Student: The target is the phosphate-specific transport system accessory protein PhoU, from Bacillota.

Target sequence: MDNRKGFHQSLEELQRDLLRMGVMVEEAIFLAVKSLAKLDGVIAQQVIAGDEAVNEMMVDIESSCLRLLALQQPMASDLRVIGTAMKIVTDLERIGDHAVDIAKTTLRLEGEQLLKPLVDTPRMADMTKDMLRDALNAYVKKDLEIARGLEQKDDAVDKLFKQIFLELEELMKSDPTHVHQAILLLLVCRMLERIADHATNIGEWVIYMLTGERQELNH

Starting nanobody sequence: EVQLVESGGGLVQAGGSLRLSCAASGFTKPALEMGWYRQAPGKQRVVVASILLFGATDYANSVKGRFTISRDNAKNTVYLQMNSLKPEDTAVYYCAREYFKSYGRYYSWGQGTQVTVSS

Predicted structure:
């Protein structure tokens, strides 16, 4: 009688898979930054080795979306949920790629001593993870206000990035032997800023899902 | 095909501890998710604990604080440290893993290992 019960169960499973992928990507960011703070190549290699599984999860979620579209006649609101899931999974994979790039930076610095303990870089990473968690919660809860709030959080990440940039620039000016490490640390912070950008992209897809309008959250 | 082999079950007195392990044979990639489930006689199999690729864990409320799941990706092995065991923990414990291949999602179960907690 009601194939729509089975469809909605499958849609809930799709959303749970997106959240699971989100958790994996958040963990990858955490481990990548931890590997850098400790210059621990074993942790870095764990992040790098896990990238294939993250990429395969993206393919599986995309396939699930296509099967739901092909096998069902979804209503317009469900169609947007499925379409948004396809876009979100792409942003999650790119976030995972940036976490891998951060882990690779640990390997390039392995055997060296950090110029100073990392304080702001882990804080920036926590902010981007919070943004990602908010973006995915906005998707699941269909909460427009959470999605729109990402703009202010992205501004805060941008501000911290500028602060770190200036600090690393001063380190390079003070002693040319600092330049190699300072550049690599700056690239890490750039990767974190790109992760925040991808979180705002997810928020933009949620706004589109809920309103039918595309709105930029990152200027 | 991946085969999962559980070990570490047995008979233990209430308040005691056991450590279960589950090794996957014929597989080299880390699983997306690994977990422990249990089935008491006449009841449905229920999740006890799960662990994702990079270590995020989730626990059933009845075992929080007493059980700890962990994984070793290099050995493709998942562990369940069970402390402060109670008679209500008596069940067959199953290891499960979820992983992806090019053509879809796969889910594997072990044969199960008996845990019996005497009062």
């Amino acid at each position: 009688m009601d194939n729509r019960k089975g469809f909605h169960q499958s849609l809930e499973e799709l959303q749970r898979d997106l959240l699971r992928m989100g958790v994996m990507v958040e963990e990858a960011i955490f481990l990548a930054v931890k590997s850098l703070a400790k210059l621990d190549g074993v942790i870095a290699q764990q992040v790098i080795a896990g990238d294939e599984a993250v990429n395969e999860m993206m393919v599986d979620i995309e396939s699930s979306c296509l099967r739901l579209l092909a096998l069902q006649q979804p209503m317009a609101s469900d169609l947007r949920v499925i379409g948004t899931a396809m876009k979100i999974v792409t942003d999650l994979e790119r976030i995972g790629d940036h976490a891998v790039d951060i882990a690779k930076t640990t390997l390039r610095l392995e055997g060296e001593q950090l110029l100073k303990p990392l304080v702001d870089t882990p804080r920036m990473a926590d902010m981007t993870k919070d943004m990602l968690r908010d973006a995915l919660n906005a998707y699941v809860k269909k909460d427009l206000e959470i999605a729109r709030g990402l703009e202010q959080k992205d501004d805060a990440v941008d501000k911290l990035f500028k602060q770190i940039f200036l600090e690393l620039e001063e380190l390079m000016k003070s002693d040319p032997t600092h330049v190699h490490q300072a550049i690599l640390l700056l690239l890490v912070c750039r990767m974190l800023e790109r992760i925040a950008d991808h979180a705002t992209n997810i928020g933009e897809w949620v706004i589109y899902m809920l309103t039918g309008e595309r709105q930029e959250l990152n200027h | 095909e991946v085969q999962l082999v559980e070990s570490g079950g047995g008979l233990v007195q209430a308040g005691g501890s056991l450590r279960l392990s589950c090794a996957a044979s014929g597989f080299t990639k880390p699983a997306l998710e690994m977990g422990w489930y249990r089935q008491a006689p006449g009841k449905q199999r229920v999740v006890v604990a799960s662990i994702l690729l990079f270590g995020a864990t989730d626990y059933a409320n009845s075992v929080k604080g007493r059980f700890t799941i962990s994984r070793d990706n290099a050995k493709n092995t998942v562990y369940l440290q069970m402390n402060s065991l109670k008679p209500e923990d008596t069940a067959v414990y199953y290891c499960a893993r979820e992983y992806f291949k090019s053509y879809g999602r796969y889910y594997s179960w072990g044969q199960g290992t008996q845990v019996t907690v005497s009062s």

Tutor: Every structure and binding effect here is predicted from modelled interfaces rather than measured.

Student: Numbering sequentially along each chain, the first round changes the binder's glutamate 98 to leucine. Is it true that predicted binding would be unaffected?

Tutor: Glu98, in the CDR3 loop, forms a salt bridge with target Arg20. Yes, predicted binding is essentially unaffected. Leu98 rests against Arg20, while binder Leu52 gains contact with Arg20 and binder Phe100 with target Asp17. This packing may offset the lost charge pair. The start remains the parent sequence, the best so far, on which the next edit is made.

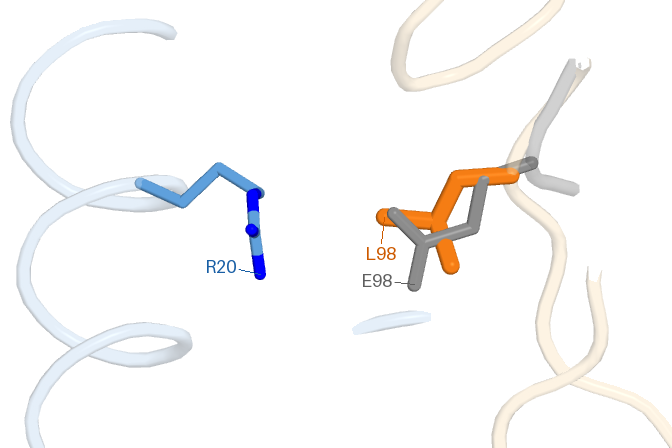
Glutamate 98 to leucine beside target Arg20, with the old side chain gray, the new one orange and target residues blue. Dashes in these pictures mark polar contacts in a single prediction; the discussion ignores those that don't recur across predictions.

Student: What's the likely effect of phenylalanine 100 to tryptophan?

Tutor: Phe100, in CDR3, lies against target Met57 and Asp60. Likely a loss in binding. The variant has no reliable modelled placement, so I can only suggest that the double ring is too bulky there.

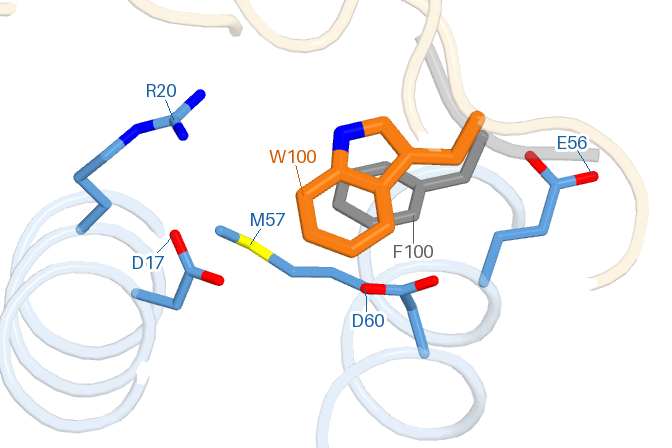
Phenylalanine 100 to tryptophan, near target Glu56, Met57 and Asp60.

Student: Is phenylalanine 54 to arginine, with glutamate 98 to glutamine, predicted to improve on the parent sequence?

Tutor: Phe54, in CDR2, nestles among target Met24, Glu27, Ala28, Leu31, Val47 and Gly50, while Glu98 pairs with target Arg20. No, it is a predicted step backward, with uncertain geometry. Burying a charge in that largely nonpolar patch is probably costly, but glutamine also gives up a salt bridge, and the effects can't be separated.

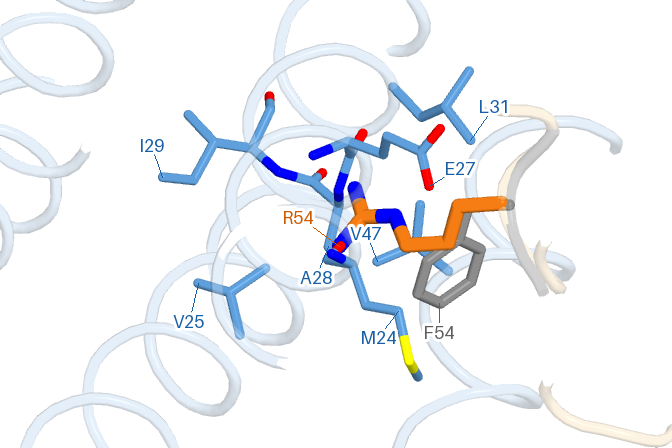
Phenylalanine 54 to arginine, overlaid on the parent pose among target Met24, Glu27, Leu31 and Val47.

Student: What is the expected affinity change for phenylalanine 100 to tyrosine?

Tutor: This is again the ring against target Met57 and Asp60. None to speak of is expected. Tyr100 keeps both neighbours, suggesting that the ring does the work and the hydroxyl adds little. The parent sequence stays.

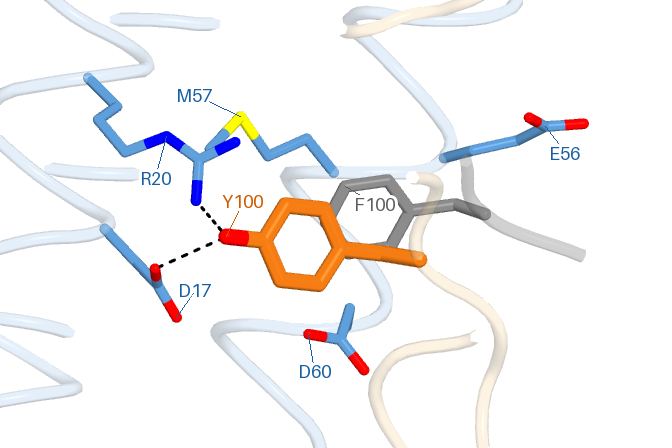
Phenylalanine 100 to tyrosine, with target Glu56, Met57 and Asp60.

Student: Would skipping phenylalanine 100 to isoleucine mean missing a better predicted binder?

Tutor: That removes the ring touching target Met57 and Asp60. No, it is predicted to bind about the same, so it isn't carried forward. Ile100 touches both, plus target Glu56. Apparently a suitably sized hydrophobic side chain serves here without being aromatic.

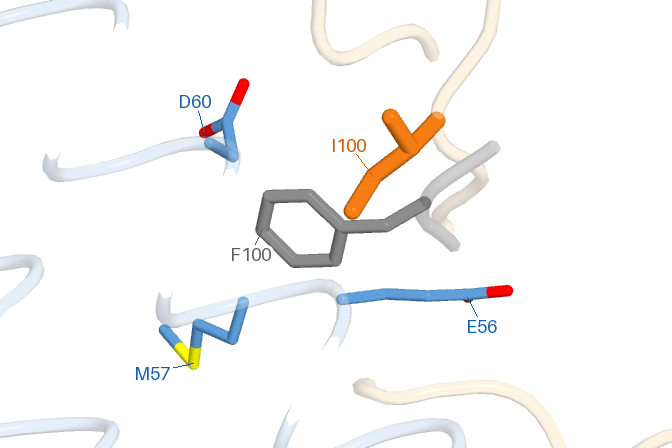
Phenylalanine 100 to isoleucine, beside target Glu56, Met57 and Asp60.

Student: Is arginine 105 to tyrosine an upgrade?

Tutor: Arg105, in CDR3, makes a salt bridge to target Asp17 but sits near the target's positive Arg20. No, a predicted downgrade. No dependable pose emerges, though losing the attraction to Asp17 plausibly outweighs any relief from repulsion.

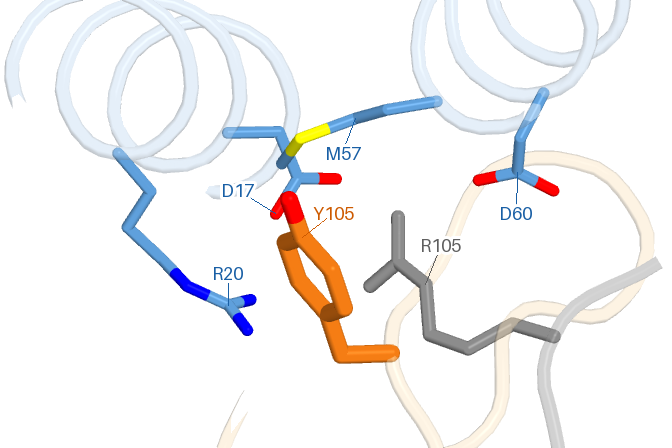
Arginine 105 to tyrosine, overlaid on the parent pose near target Asp17, Arg20 and Asp60.

Student: Is it true that phenylalanine 100 to lysine would leave predicted binding unaffected?

Tutor: Phe100's partners are still target Met57 and Asp60. No, binding is predicted to drop, and the new contacts are unclear. Lysine might seem suited to the nearby acids, but it probably covers the methionine less well.

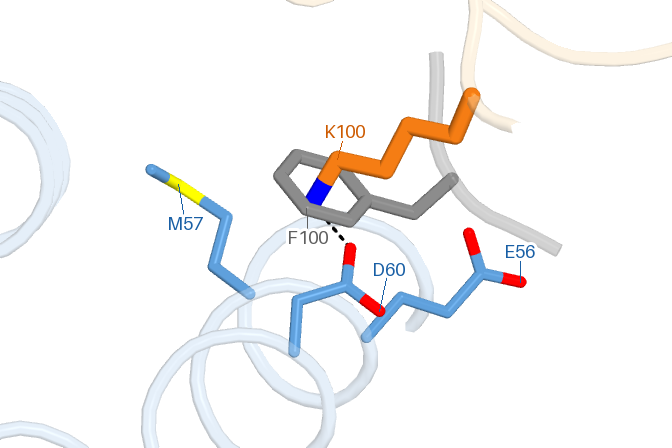
Phenylalanine 100 to lysine, near target Glu56, Met57 and Asp60.

Student: What's the likely effect of phenylalanine 100 to asparagine?

Tutor: The same packing against target Met57 and Asp60 is at stake. Likely a loss in binding. The complex can't be modelled with confidence, but asparagine is presumably too short and polar to supply the surface that phenylalanine, tyrosine and isoleucine offer.

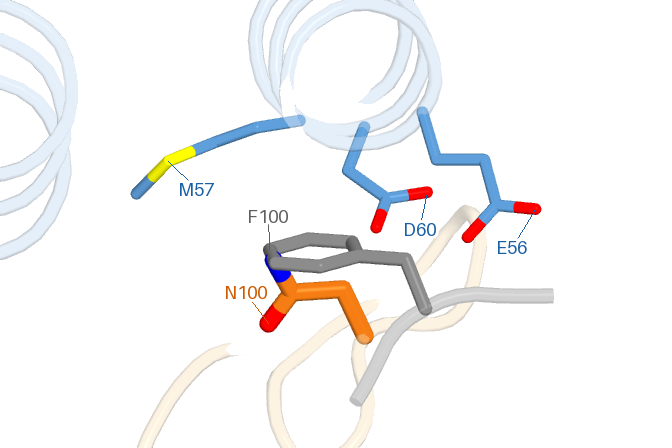
Phenylalanine 100 to asparagine, with target Glu56, Met57 and Asp60.

Student: Is lysine 29 to proline, with leucine 32 to histidine, predicted to be an improvement?

Tutor: Both are in CDR1. Lys29 forms salt bridges with target Glu52 and Glu56, and Leu32 touches target Met24 and Met57. No, a predicted step backward, without a trustworthy pose. Proline removes the charge and constrains the backbone, while histidine brings polarity to the methionines. Either could be responsible.

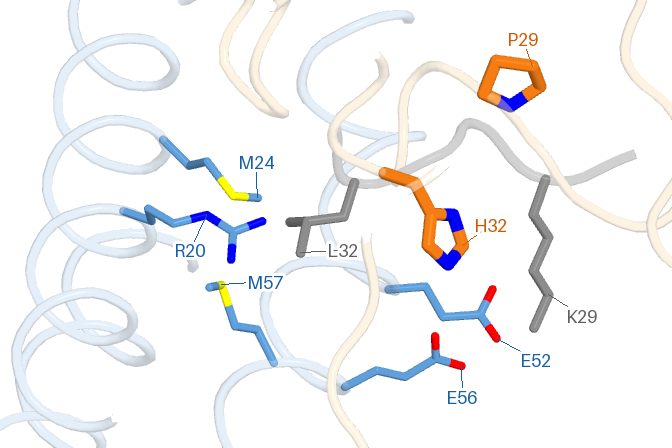
Lysine 29 to proline and leucine 32 to histidine, overlaid on the parent pose near target Met24, Glu52, Glu56 and Met57.

Student: What is the expected affinity change for lysine 101 to serine?

Tutor: Lys101, in CDR3, has no consistent contact with the target. An increase is expected, and this variant becomes the parent sequence. Ser101 has no consistent contact either, so direct interactions don't explain the gain. An effect on the loop's shape is one possibility.

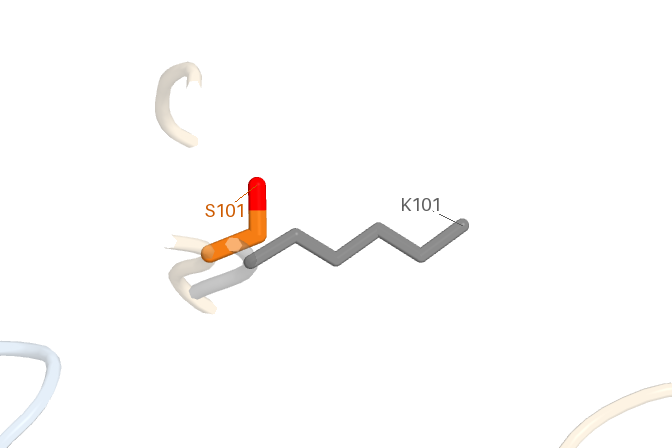
Lysine 101 to serine, with no target residue close enough to be drawn.

Student: With Ser101 in place, would skipping glutamate 98 to leucine mean missing a better predicted binder?

Tutor: Glu98 still pairs with target Arg20. No, predicted binding declines. Leu98 now finds no stable partner. Binder Leu32 gains target Ala53, but binder Phe100 loses target Glu56 and binder Arg105 loses its salt bridge to target Asp60, both contacts of the current parent sequence. Unlike in the first round, leucine supplies no packing on Arg20 in exchange, which may be why a once neutral edit now carries a cost.

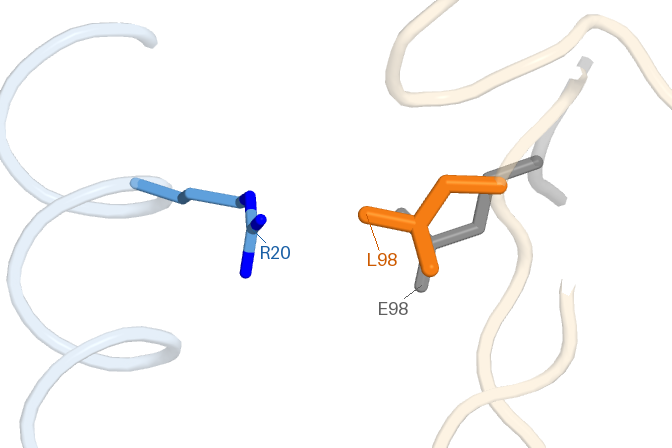
Glutamate 98 to leucine, shown with target Arg20.

Student: Is phenylalanine 54 to serine, with phenylalanine 100 to histidine, an upgrade?

Tutor: Phe54 covers the patch around target Met24, Leu31 and Val47, while Phe100 meets target Glu56, Met57 and Asp60. No, a large predicted downgrade, with the binder's placement unresolved. Making both sites more polar probably sacrifices much hydrophobic packing, though each edit's share is unknown.

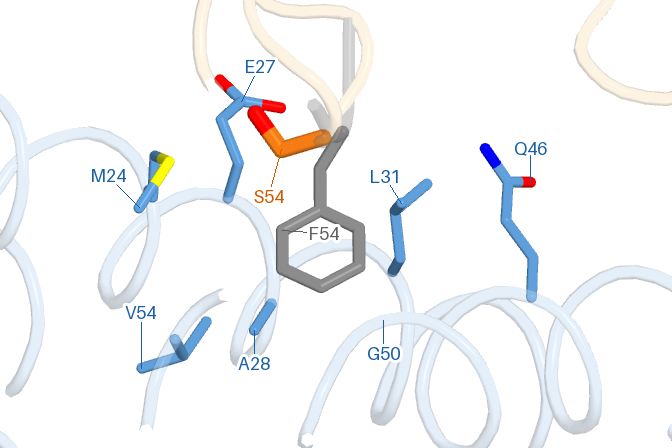
Phenylalanine 54 to serine, overlaid on the parent pose among target Met24, Glu27, Ala28 and Leu31.

Student: Is it true that leucine 32 to tryptophan, with alanine 56 to tyrosine, would leave predicted binding unaffected?

Tutor: Leu32 contacts target Met24 and Met57, and Ala56, in CDR2, only grazes target Val23 and Glu27. No, predicted binding drops sharply. There is no convincing pose to inspect, but both edits add considerable bulk, so either may crowd the target's helices.

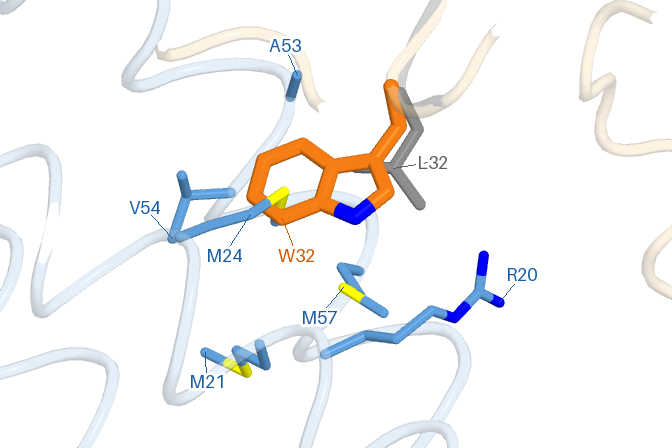
Leucine 32 to tryptophan, overlaid on the parent pose near target Met21, Met24 and Met57.

Student: What's the likely effect of glycine 104 to lysine?

Tutor: Gly104, in CDR3, just brushes target Asp60. Likely a gain in binding, and Lys104 joins Ser101 in the parent sequence. The lysine holds no steady contact itself, but binder Tyr103 gains a backbone hydrogen bond to target Glu56 and packs against that residue and target Val59. Replacing flexible glycine may settle the loop, and a positive charge may suit this acidic stretch.

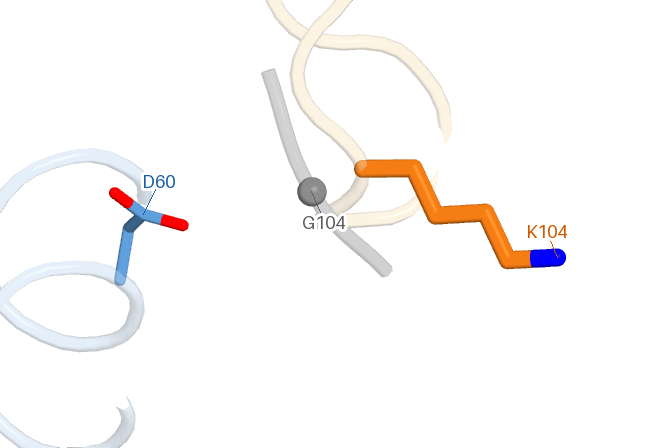
Glycine 104 to lysine, near target Asp60.

Student: Is leucine 32 to valine, with alanine 56 to serine, predicted to improve on that parent sequence?

Tutor: Leu32 lies against target Met24 and Met57, and Ala56 now rests on target Glu27. Yes, a predicted improvement, and both edits are carried forward. Val32 keeps only Met24, Ser56 lightly touches target Val23, and binder Lys29 loses its packing on target Glu52 and its salt bridge to target Glu56. These thinner contacts don't explain the gain, and neither edit can take the credit alone.

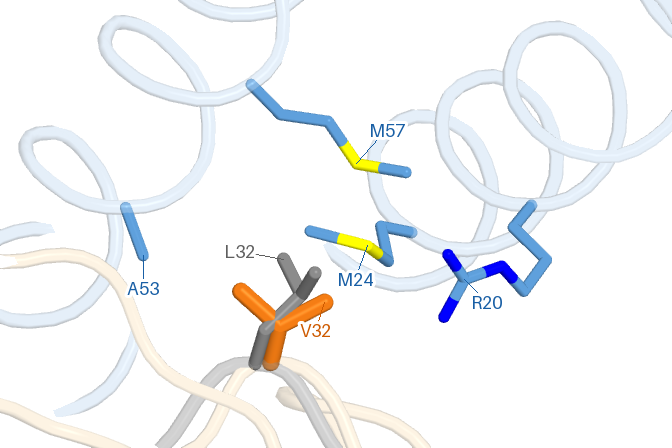
Leucine 32 to valine, among target Arg20, Met24, Ala53 and Met57.

Student: What is the expected affinity change for leucine 53 to tyrosine?

Tutor: Leu53, in CDR2, sits against target Met24, Gly50 and Ala53. A large decrease is expected. Tyr53 keeps those neighbours, but binder Val32 trades target Met24 for Met57, binder Pro30 meets target Glu52, and binder Tyr103 loses its hydrogen bond and packing with target Glu56. The bigger ring may shift the binder enough to disturb the other loops.

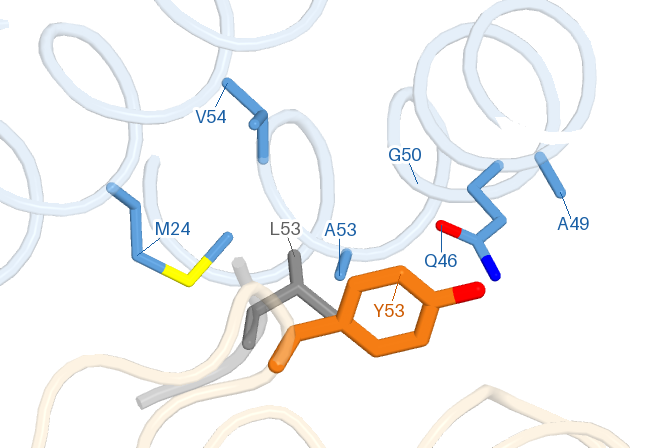
Leucine 53 to tyrosine, beside target Met24, Gly50 and Ala53.

Student: Would skipping serine 56 to tyrosine mean missing a better predicted binder?

Tutor: Ser56 makes only glancing contact with target Val23. No, predicted binding declines steeply. The new arrangement is uncertain, but tyrosine is the sole edit this time, suggesting that this position lacks room for a large ring.

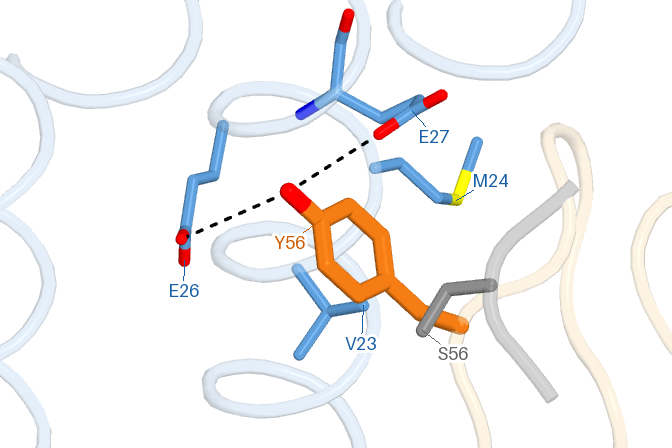
Serine 56 to tyrosine, near target Val23, Met24, Glu26 and Glu27.

Student: Is valine 32 to tryptophan an upgrade?

Tutor: Val32 touches target Met24. No, a severe predicted downgrade. Trp32 reaches target Arg20, Met21, Met24, Ala53, Val54 and Met57, but touching more need not mean fitting better. It probably wedges into a space suited to something smaller.

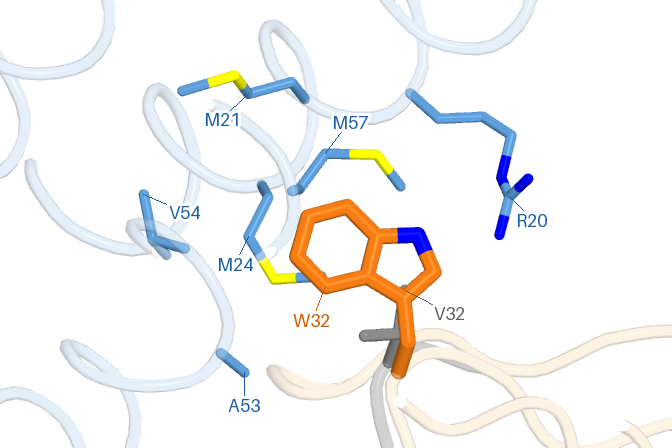
Valine 32 to tryptophan, among target Arg20, Met21, Met24, Ala53, Val54 and Met57.

Student: Which design comes out best overall?

Tutor: The one combining lysine 101 to serine, glycine 104 to lysine, leucine 32 to valine and alanine 56 to serine. It is predicted to bind far better than the start, with a confidently modelled interface.

Final sequence: EVQLVESGGGLVQAGGSLRLSCAASGFTKPAVEMGWYRQAPGKQRVVVASILLFGSTDYANSVKGRFTISRDNAKNTVYLQMNSLKPEDTAVYYCAREYFSSYKRYYSWGQGTQVTVSS

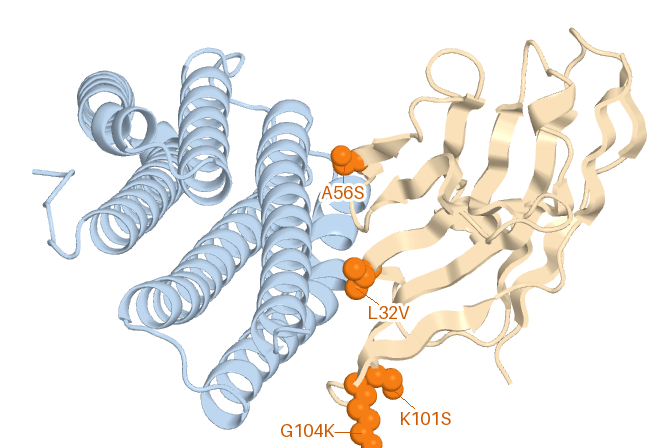
The whole final complex, with the target pale blue, the binder pale orange and side chains that differ from the start as orange spheres.

Student: So what does this target want from a binder?

Tutor: The predictions favor a hydrophobic core against its helices. Binder Val32, Leu52, Leu53 and Phe54 gather around target Met24, with Phe54 extending to target Leu31 and Val47. Binder position 100 covers target Met57, where phenylalanine, tyrosine and isoleucine do about equally well.

Around that core, they favor complementary charges: binder Glu33 and Glu98 for target Arg20, binder Lys29 for target Glu52, and binder Arg105 for target Asp17 and Asp60. In CDR3 they prefer Ser101 and Lys104, probably for indirect reasons, with binder Tyr103 lying against target Glu56 and Val59.

They argue against tryptophan at binder position 32, tyrosine at 53 or 56, and tryptophan, lysine or asparagine at 100, and against swapping Arg105 for tyrosine or, with Ser101 present, Glu98 for leucine. Polar replacements for Phe54 also look unfavorable, though they appear only alongside other edits. Overall, the predictions favor keeping Phe54, with aliphatic side chains at 32 and 53 and a small one at 56.